# Minibinder variants against a bacterial WhiA LAGLIDADG-like domain-containing protein

The starting design was a helical minibinder of 64 residues, modelled against a bacterial WhiA LAGLIDADG-like domain-containing protein.

Target sequence: MGKRGQTPQGKVDIRWSANFAYAIGLLVTDGNLSSDGRHIIFVSKDMEQINNFLKCLKIDVKIGKTISGYDGNFSHRVQLGDVIFYKFLESIGIKAKKSRTIGNILVDKKYFFDYLRGCFDGDGCFYSYWDPRWRSSHMFYLEFTSASFDHIIWLQDEIKKYAKVNGHISGRKKKDFFQLKYAKKEAMEIIKKMYYNKKVVCLSRKKIKIEKALKIEEKQQKQY

Starting binder sequence: MKEFFEEMMELPPDDRAVFIRILRRILADPDNAAGDTENELERMLLHILDMFKPFAAEQRRKRQ

Predicted starting complex, target first:
Amino acid sequence: MGKRGQTPQGKVDIRWSANFAYAIGLLVTDGNLSSDGRHIIFVSKDMEQINNFLKCLKIDVKIGKTISGYDGNFSHRVQLGDVIFYKFLESIGIKAKKSRTIGNILVDKKYFFDYLRGCFDGDGCFYSYWDPRWRSSHMFYLEFTSASFDHIIWLQDEIKKYAKVNGHISGRKKKDFFQLKYAKKEAMEIIKKMYYNKKVVCLSRKKIKIEKALKIEEKQQKQY
Amino acid sequence: MKEFFEEMMELPPDDRAVFIRILRRILADPDNAAGDTENELERMLLHILDMFKPFAAEQRRKRQ
Repeated sequence: MGKRGQTPQGKVDIRWSANFAYAIGLLVTDGNLSSDGRHIIFVSKDMEQINNFLKCLKIDVKIGKTISGYDGNFSHRVQLGDVIFYKFLESIGIKAKKSRTIGNILVDKKYFFDYLRGCFDGDGCFYSYWDPRWRSSHMFYLEFTSASFDHIIWLQDEIKKYAKVNGHISGRKKKDFFQLKYAKKEAMEIIKKMYYNKKVVCLSRKKIKIEKALKIEEKQQKQY
Repeated sequence: MKEFFEEMMELPPDDRAVFIRILRRILADPDNAAGDTENELERMLLHILDMFKPFAAEQRRKRQ
């Protein structure tokens, strides 16, 4: 007899959709599976990201706090107990203690760019700026990161397969993560696929930053 | 910010001074860092440093 009266077995509706794939992407970057085989933990400093996670999984659980040992600031924390979802996550490649060993994720290819948008909102970065050394150089870059080389290579391969862009992988001195970067032309192809309509679930502040950069590029294209 | 500071301090002093002036001009535009977390800002700064390093090394070599 299971844990009657605690949590019904299977809170999460495990069906591939745009929103489900996005939530999987958030879990890959900011999630943690407990070693007890039943609890899934999601942490973010960004309340919108917490709300998006809950909305995309269609769950209603308490939002708590946790204090990071790195910078002493609090983050928002949600924990759900769901043995069926836990086992599902394992079946697609998400495991406890996954940061350096995670590889391929078995994502329904129809929703790959929704998954990728989740990875981007979790650990990705977008930068744009005018380089003052070059009068006309509006630079922008789209970056994904992972502590796992296997995972970042897999992302590069999948993105190349579906968006026909190559990107560039590099490491940092810290050795804890790898960076996959796409420059302007390639970044725009990926952005088009991640934000394919105005209603996709996303982290608004990152989308707004991207939109501003795209408007600058649109104006430059019309001038030339 | 610890990683960015460590890497920036590895620049030769003359190169670091040039880099800081470039960085100030980039960050003077409020849109470049608007809404970023500290971690996201650090990753942008590291990227700008990555683009600067080969340029700076080439410029110093030419002066020698």

The binder's third helix lay against the target's strands, where Met44, His47 and Ile48 met an aromatic patch formed by target Tyr127, Tyr129 and Tyr141. On either side, binder Glu40 formed salt bridges with target Arg205 and Lys206, and binder Asp50 with target Arg172 and Lys181. The first helix offered further acidic side chains, the second covered target Pro132, and the loop after it ran past target Arg205, Lys209 and Lys212.

Nothing was measured in a laboratory; every structure and outcome here was computed.

## Trial 1: Asp50Tyr and Phe52Glu

With Asp50Tyr and Phe52Glu, the binder was predicted to grip the target far worse than the starting design. Both sat in the third helix, where Asp50 had paired with target Arg172 and Lys181 and Phe52 had only grazed target Arg133. The variant could not be placed reliably. Lost charge pairing was a plausible cause, though the mutations were not separated.

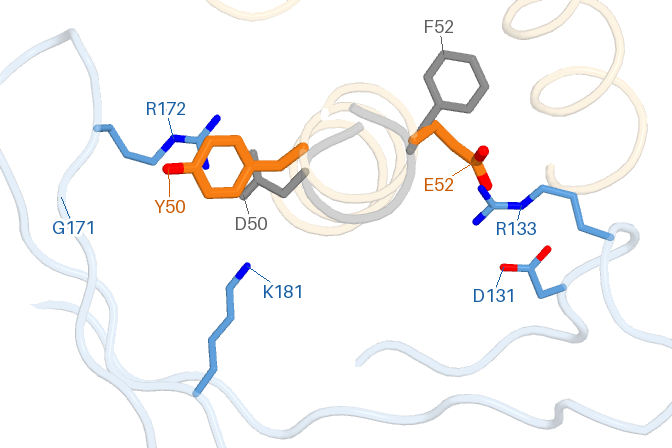
Asp50Tyr and Phe52Glu overlaid on the earlier pose near target Arg133, Arg172 and Lys181, with old side chains gray, new ones orange and target residues blue. In every panel, a dashed line is a polar contact in that particular model; a bond that most other predictions lack is treated as absent in the text.

## Trial 2: Arg25Tyr

Carrying Arg25Tyr, the binder was expected to bind much like the starting design. Tyrosine rested against target Pro132 from the second helix, as arginine had, and was not kept.

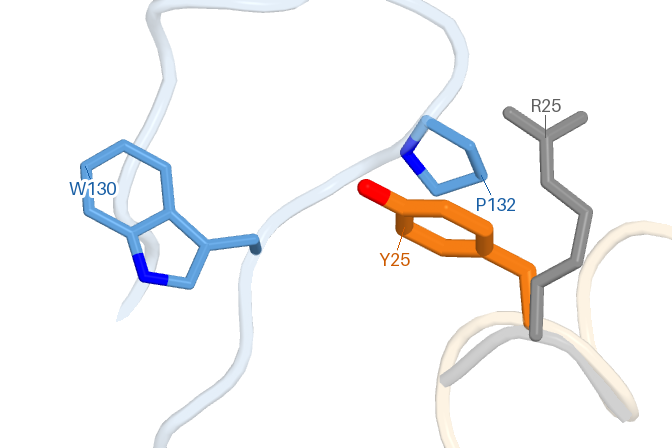
Arg25Tyr beside target Trp130 and Pro132.

## Trial 3: Ile48Lys

One would expect the Ile48Lys variant to bind far more weakly than the starting design. Isoleucine had packed from the third helix against target Tyr129, and no dependable pose emerged with lysine. A charge was probably costly at this hydrophobic contact.

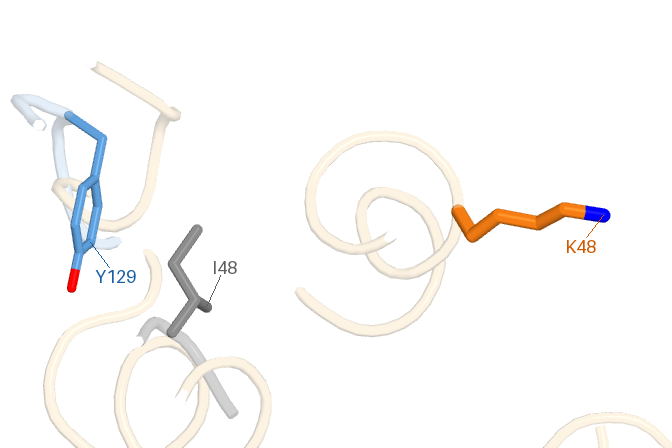
Ile48Lys overlaid on the earlier pose beside target Tyr129.

## Trial 4: Asp50Trp

Once Asp50Trp was made, the predicted grip was far looser than the starting design's, and the binder's placement became uncertain. Replacing Asp50 alone thus sufficed for a large loss, presumably because a bulky neutral ring could not pair with target Arg172 and Lys181.

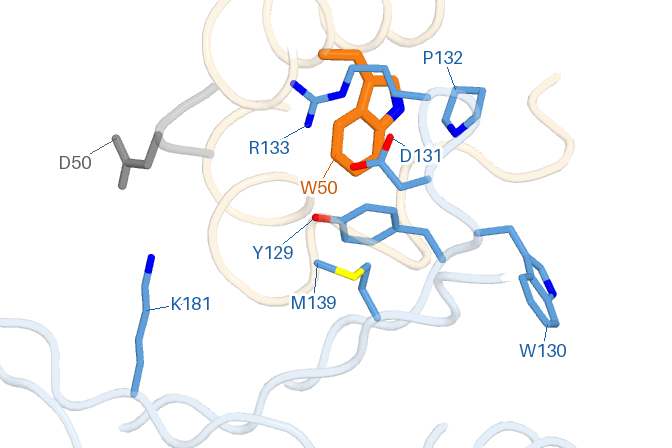
Asp50Trp overlaid on the earlier pose, with target residues including Tyr129, Met139 and Lys181.

## Trial 5: Arg25Ile

Introduced into the starting design, Arg25Ile produced no net change in computed binding and was not kept. Isoleucine, like arginine and tyrosine, lay against target Pro132, suggesting that this contact needed no particular charge or shape.

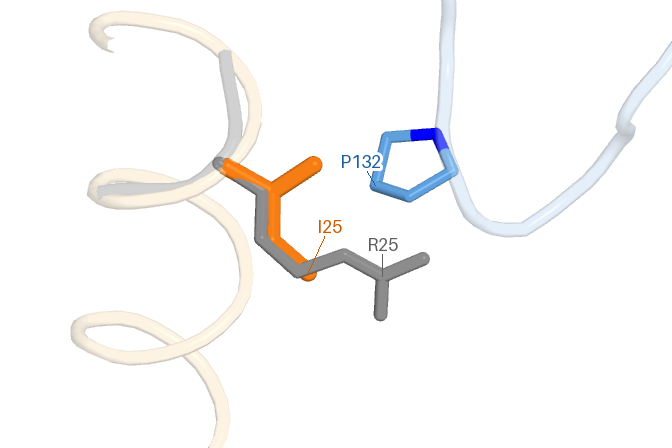
Arg25Ile beside target Pro132.

## Trial 6: Phe52Asp

For Phe52Asp, predicted affinity was lower than the starting design's. Aspartate turned a glancing contact with target Arg133 into a salt bridge, while binder Glu40 and His47 gained polar contacts with target Lys209 and Tyr127, respectively. However, the binder's loop lost backbone hydrogen bonds to target Arg205 and Lys209, and binder Arg43 lost its bond to target Thr145. This mixed exchange did not clearly explain the decline.

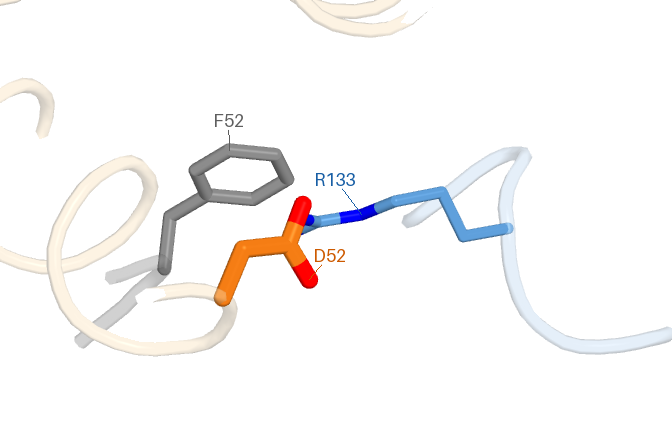
Phe52Asp beside target Arg133, with the old binder overlaid on the new pose.

## Trial 7: Ile22Trp and His47Leu

With Ile22Trp and His47Leu, the modelled grip was worse than the starting design's. Tryptophan preserved the second helix's packing against target Pro132 and Arg133. Leucine touched target Tyr127, Tyr141 and Lys181, but lacked histidine's hydrogen bond to Lys181 and its contact with target Tyr129. That made position 47 the likelier cause, without isolating it.

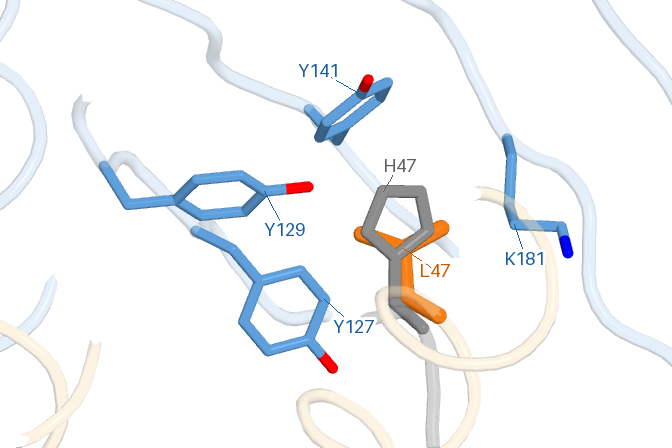
His47Leu among target Tyr127, Tyr129, Tyr141 and Lys181.

## Trial 8: Glu10Asp and Asp50Gln

Carrying Glu10Asp and Asp50Gln, the binder was predicted to be far weaker than the starting design. No trustworthy pose was found. The first mutation shortened a first-helix acid that had paired with target Lys173, and the second neutralised the partner of target Arg172 and Lys181. Together with Asp50Trp, this suggested that charge mattered at position 50, although Glu10Asp may have contributed.

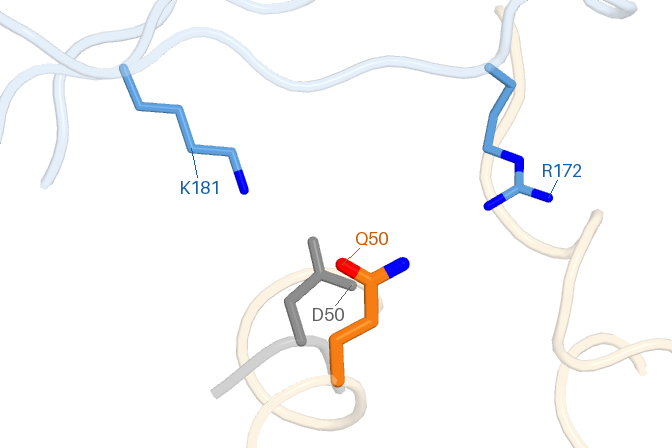
Asp50Gln with target Arg172 and Lys181.

## Trial 9: Arg43Tyr

The Arg43Tyr variant was expected to bind about as tightly as the starting design, and was not kept. This third-helix position gave up a salt bridge to target Glu143 and hydrogen bonds to target Asp123 and Thr145. Tyrosine still packed against target Cys125 and Thr145 and also reached Phe177, which may have compensated. The binder's loop exchanged hydrogen-bond partners as well.

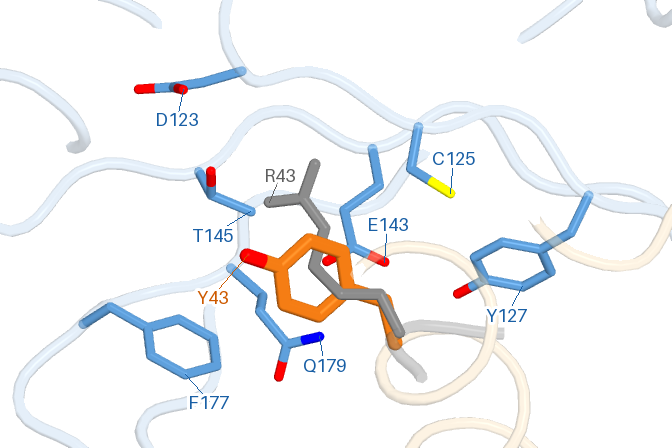
Arg43Tyr with target residues including Cys125, Glu143, Thr145 and Phe177.

## Trial 10: Glu40Trp and His47Val

Once Glu40Trp and His47Val were made, the computed grip was looser than the starting design's. Tryptophan lost the salt bridges to target Arg205 and Lys206 and merely brushed target Tyr127. Valine, like leucine earlier, lacked the bond to target Lys181 and the contact with target Tyr129. The whole binder shifted, and either mutation could have been responsible.

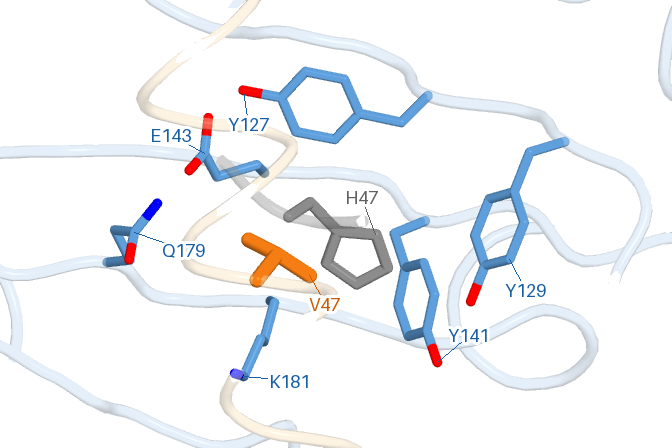
His47Val with target residues including Tyr127, Tyr129, Tyr141 and Lys181.

## Trial 11: Met51Glu and Phe55Trp

Introduced into the starting design, Met51Glu and Phe55Trp produced a gain in predicted binding, and both were carried forward. Position 51 touched the target only lightly before and after, while tryptophan, further along the third helix, took over the packing against target Arg133. A larger ring may have suited that arginine's flat, charged group. Elsewhere, binder Met44 reached target Tyr129 and binder His47 bonded to target Tyr127, though the loop lost its backbone bonds to target Arg205 and Lys209. Neither mutation could be credited alone.

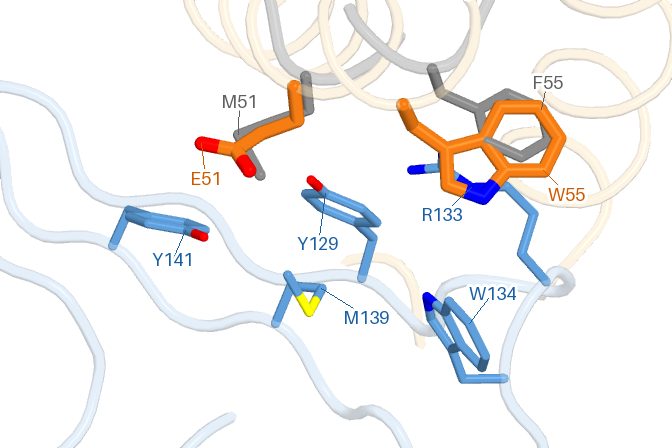
Met51Glu and Phe55Trp with target residues including Arg133, Trp134 and Tyr141.

## Trial 12: Asp31Tyr

For Asp31Tyr, predicted affinity was similar to that of the best design so far, and aspartate stayed. In that design this loop residue only skimmed target Ile216, and tyrosine made similarly faint contact with target Lys212 and Ile216.

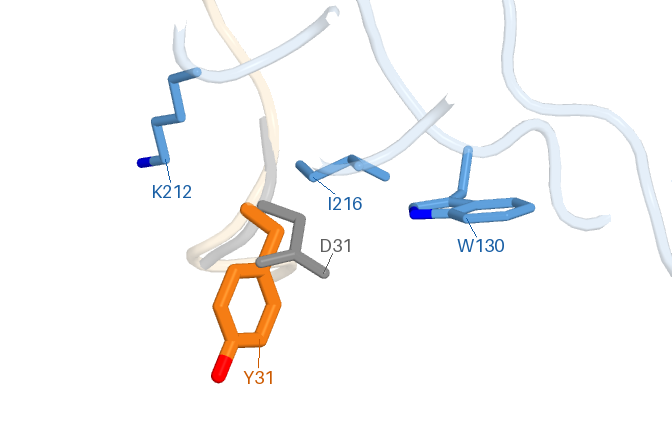
Asp31Tyr near target Trp130, Lys212 and Ile216.

## Trial 13: Thr37Asp and Trp55Phe

With Thr37Asp and Trp55Phe, the binder was predicted to grip worse than the best design so far. In the loop, aspartate turned a slight contact with target Arg205 into a salt bridge. Phenylalanine still lay against target Arg133, but binder Asp50 lost its bridge to target Lys181. The result fitted a preference for tryptophan over phenylalanine at position 55, though a cost from Thr37Asp remained possible.

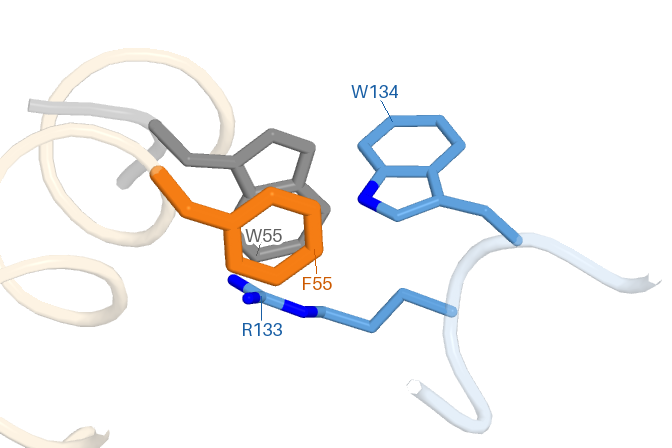
Trp55Phe beside target Arg133 and Trp134.

## Trial 14: Asp36Leu

Carrying Asp36Leu, the binder was computed to be stronger than the best design so far, and the mutation was kept. This loop aspartate, originally paired with target Lys209, had by then only a marginal contact with target Arg205. Leucine packed against Lys209, and the backbones of binder Asp31 and Gly35 gained hydrogen bonds to target Lys209 and Arg205, respectively. Packing along the lysine's hydrocarbon stem may have seated the loop better. Binder Glu3 also gained a salt bridge to target Lys175.

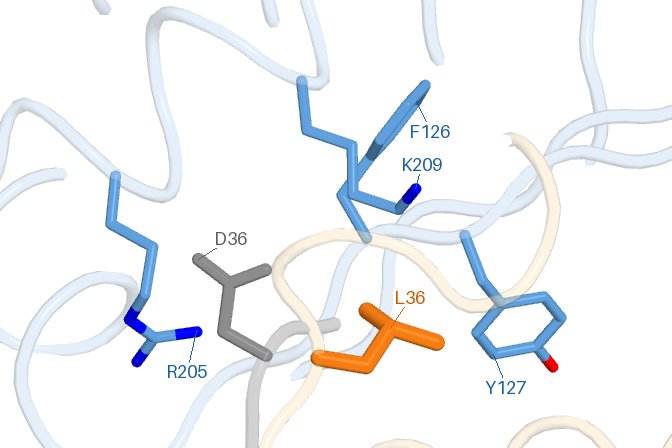
Asp36Leu near target Phe126, Tyr127, Arg205 and Lys209.

## Trial 15: Ile26Leu

One would expect the Ile26Leu variant to bind more weakly than the best design so far. Isoleucine in the second helix had spanned target Tyr129 and Pro132, whereas leucine reached only Tyr129. As the side chains are equal in size, their branching probably made the difference.

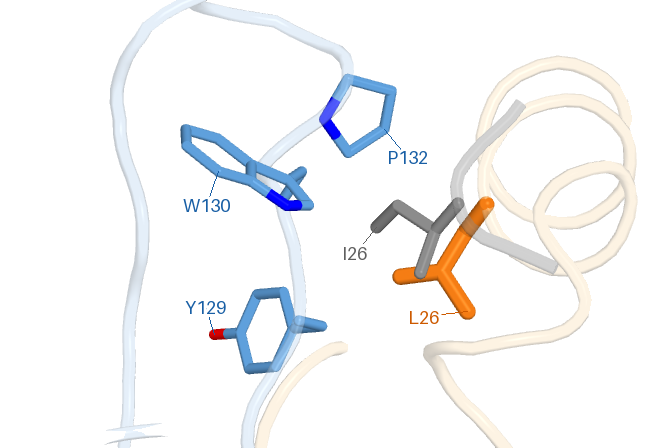
Ile26Leu beside target Tyr129, Trp130 and Pro132.

## Trial 16: Gly35Tyr and Glu40Gln

Once Gly35Tyr and Glu40Gln were made, the predicted grip was far looser than that of the best design so far. Tyrosine replaced glycine's backbone hydrogen bond to target Arg205 with packing. Glutamine lost the salt bridges to target Arg205 and Lys206 and the contact with target Cys125. The binder moved, and its His47 left target Tyr129. Losing either the acid or the loop's flexible glycine could have contributed.

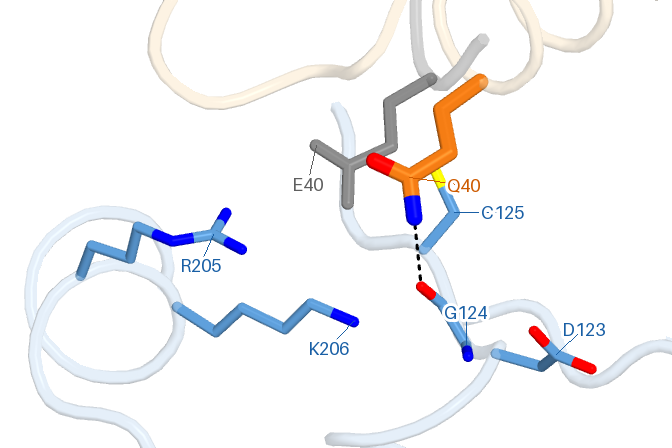
Glu40Gln with target residues including Asp123, Cys125, Arg205 and Lys206.

## Trial 17: Ala34Val

Introduced into the best design so far, Ala34Val produced no net change in modelled binding and was not kept. Both residues bonded to target Lys209 through the loop's backbone, which probably made the side chain unimportant.

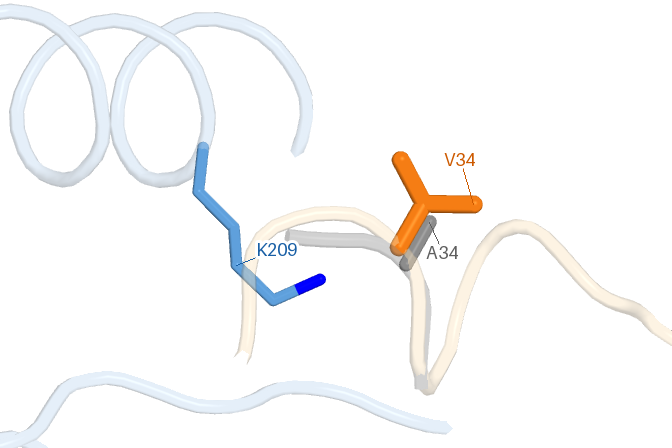
Ala34Val beside target Lys209.

## Trial 18: Asn32Ala and Trp55Tyr

For Asn32Ala with Trp55Tyr, predicted affinity was higher than that of the best design so far, and both were kept. Loop position 32 exchanged packing against target Tyr129 for a backbone hydrogen bond to target Lys209. Tyrosine lay against target Arg133 and Trp134, as tryptophan had by then. The new bond may have helped, but neither mutation was tested alone.

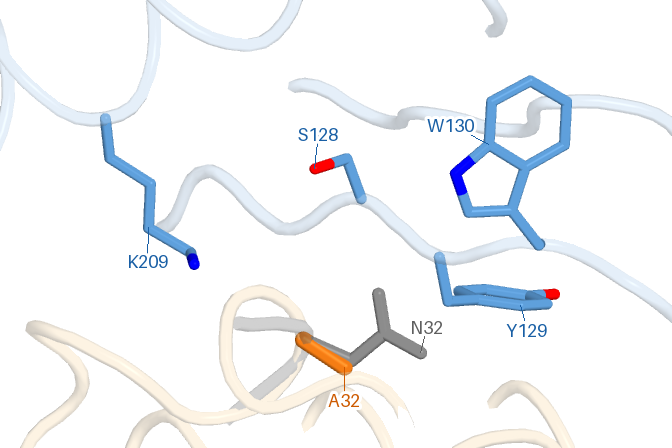
Asn32Ala near target Ser128, Tyr129, Trp130 and Lys209.

## Asn32Ala, Asp36Leu, Met51Glu and Phe55Tyr together

The best design overall carried these four mutations. It ranked far above the starting design in predicted binding, and its interface was modelled with confidence.

Final binder sequence: MKEFFEEMMELPPDDRAVFIRILRRILADPDAAAGLTENELERMLLHILDEFKPYAAEQRRKRQ

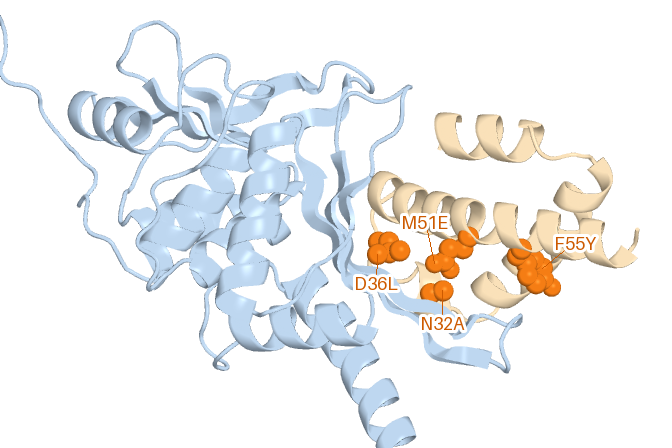
The final complex, with the target pale blue, the binder pale orange and side chains that differ from the start as orange spheres.

## What this target wants from a binder

The predictions favored a closely packed centre flanked by acids. At the target's aromatic patch, that meant binder Ile26 and Ile48 for hydrophobic fit, and probably His47, which both packed and hydrogen-bonded. Binder Asp50 belonged opposite target Arg172. Binder Glu40 appeared to suit target Arg205 and Lys206, though it was never changed alone.

At the edges, the predictions favored leucine at binder position 36 and a loop backbone able to bond to target Arg205 and Lys209. Binder Ala32, Glu51 and Tyr55 were supported only in combinations, with Glu51 finally hydrogen-bonding to target Tyr141 and the Tyr55 ring covering target Arg133 and Trp134. Binder positions 25, 31, 34 and 43 tolerated the replacements tried.

The predictions argued against lysine at binder position 48, leucine at 26, aspartate at 52 and neutral replacements for Asp50. Less certainly, they also argued against aliphatic residues at 47 and losing the acid at 40. An added salt bridge did not guarantee better predicted binding, even on this basic surface.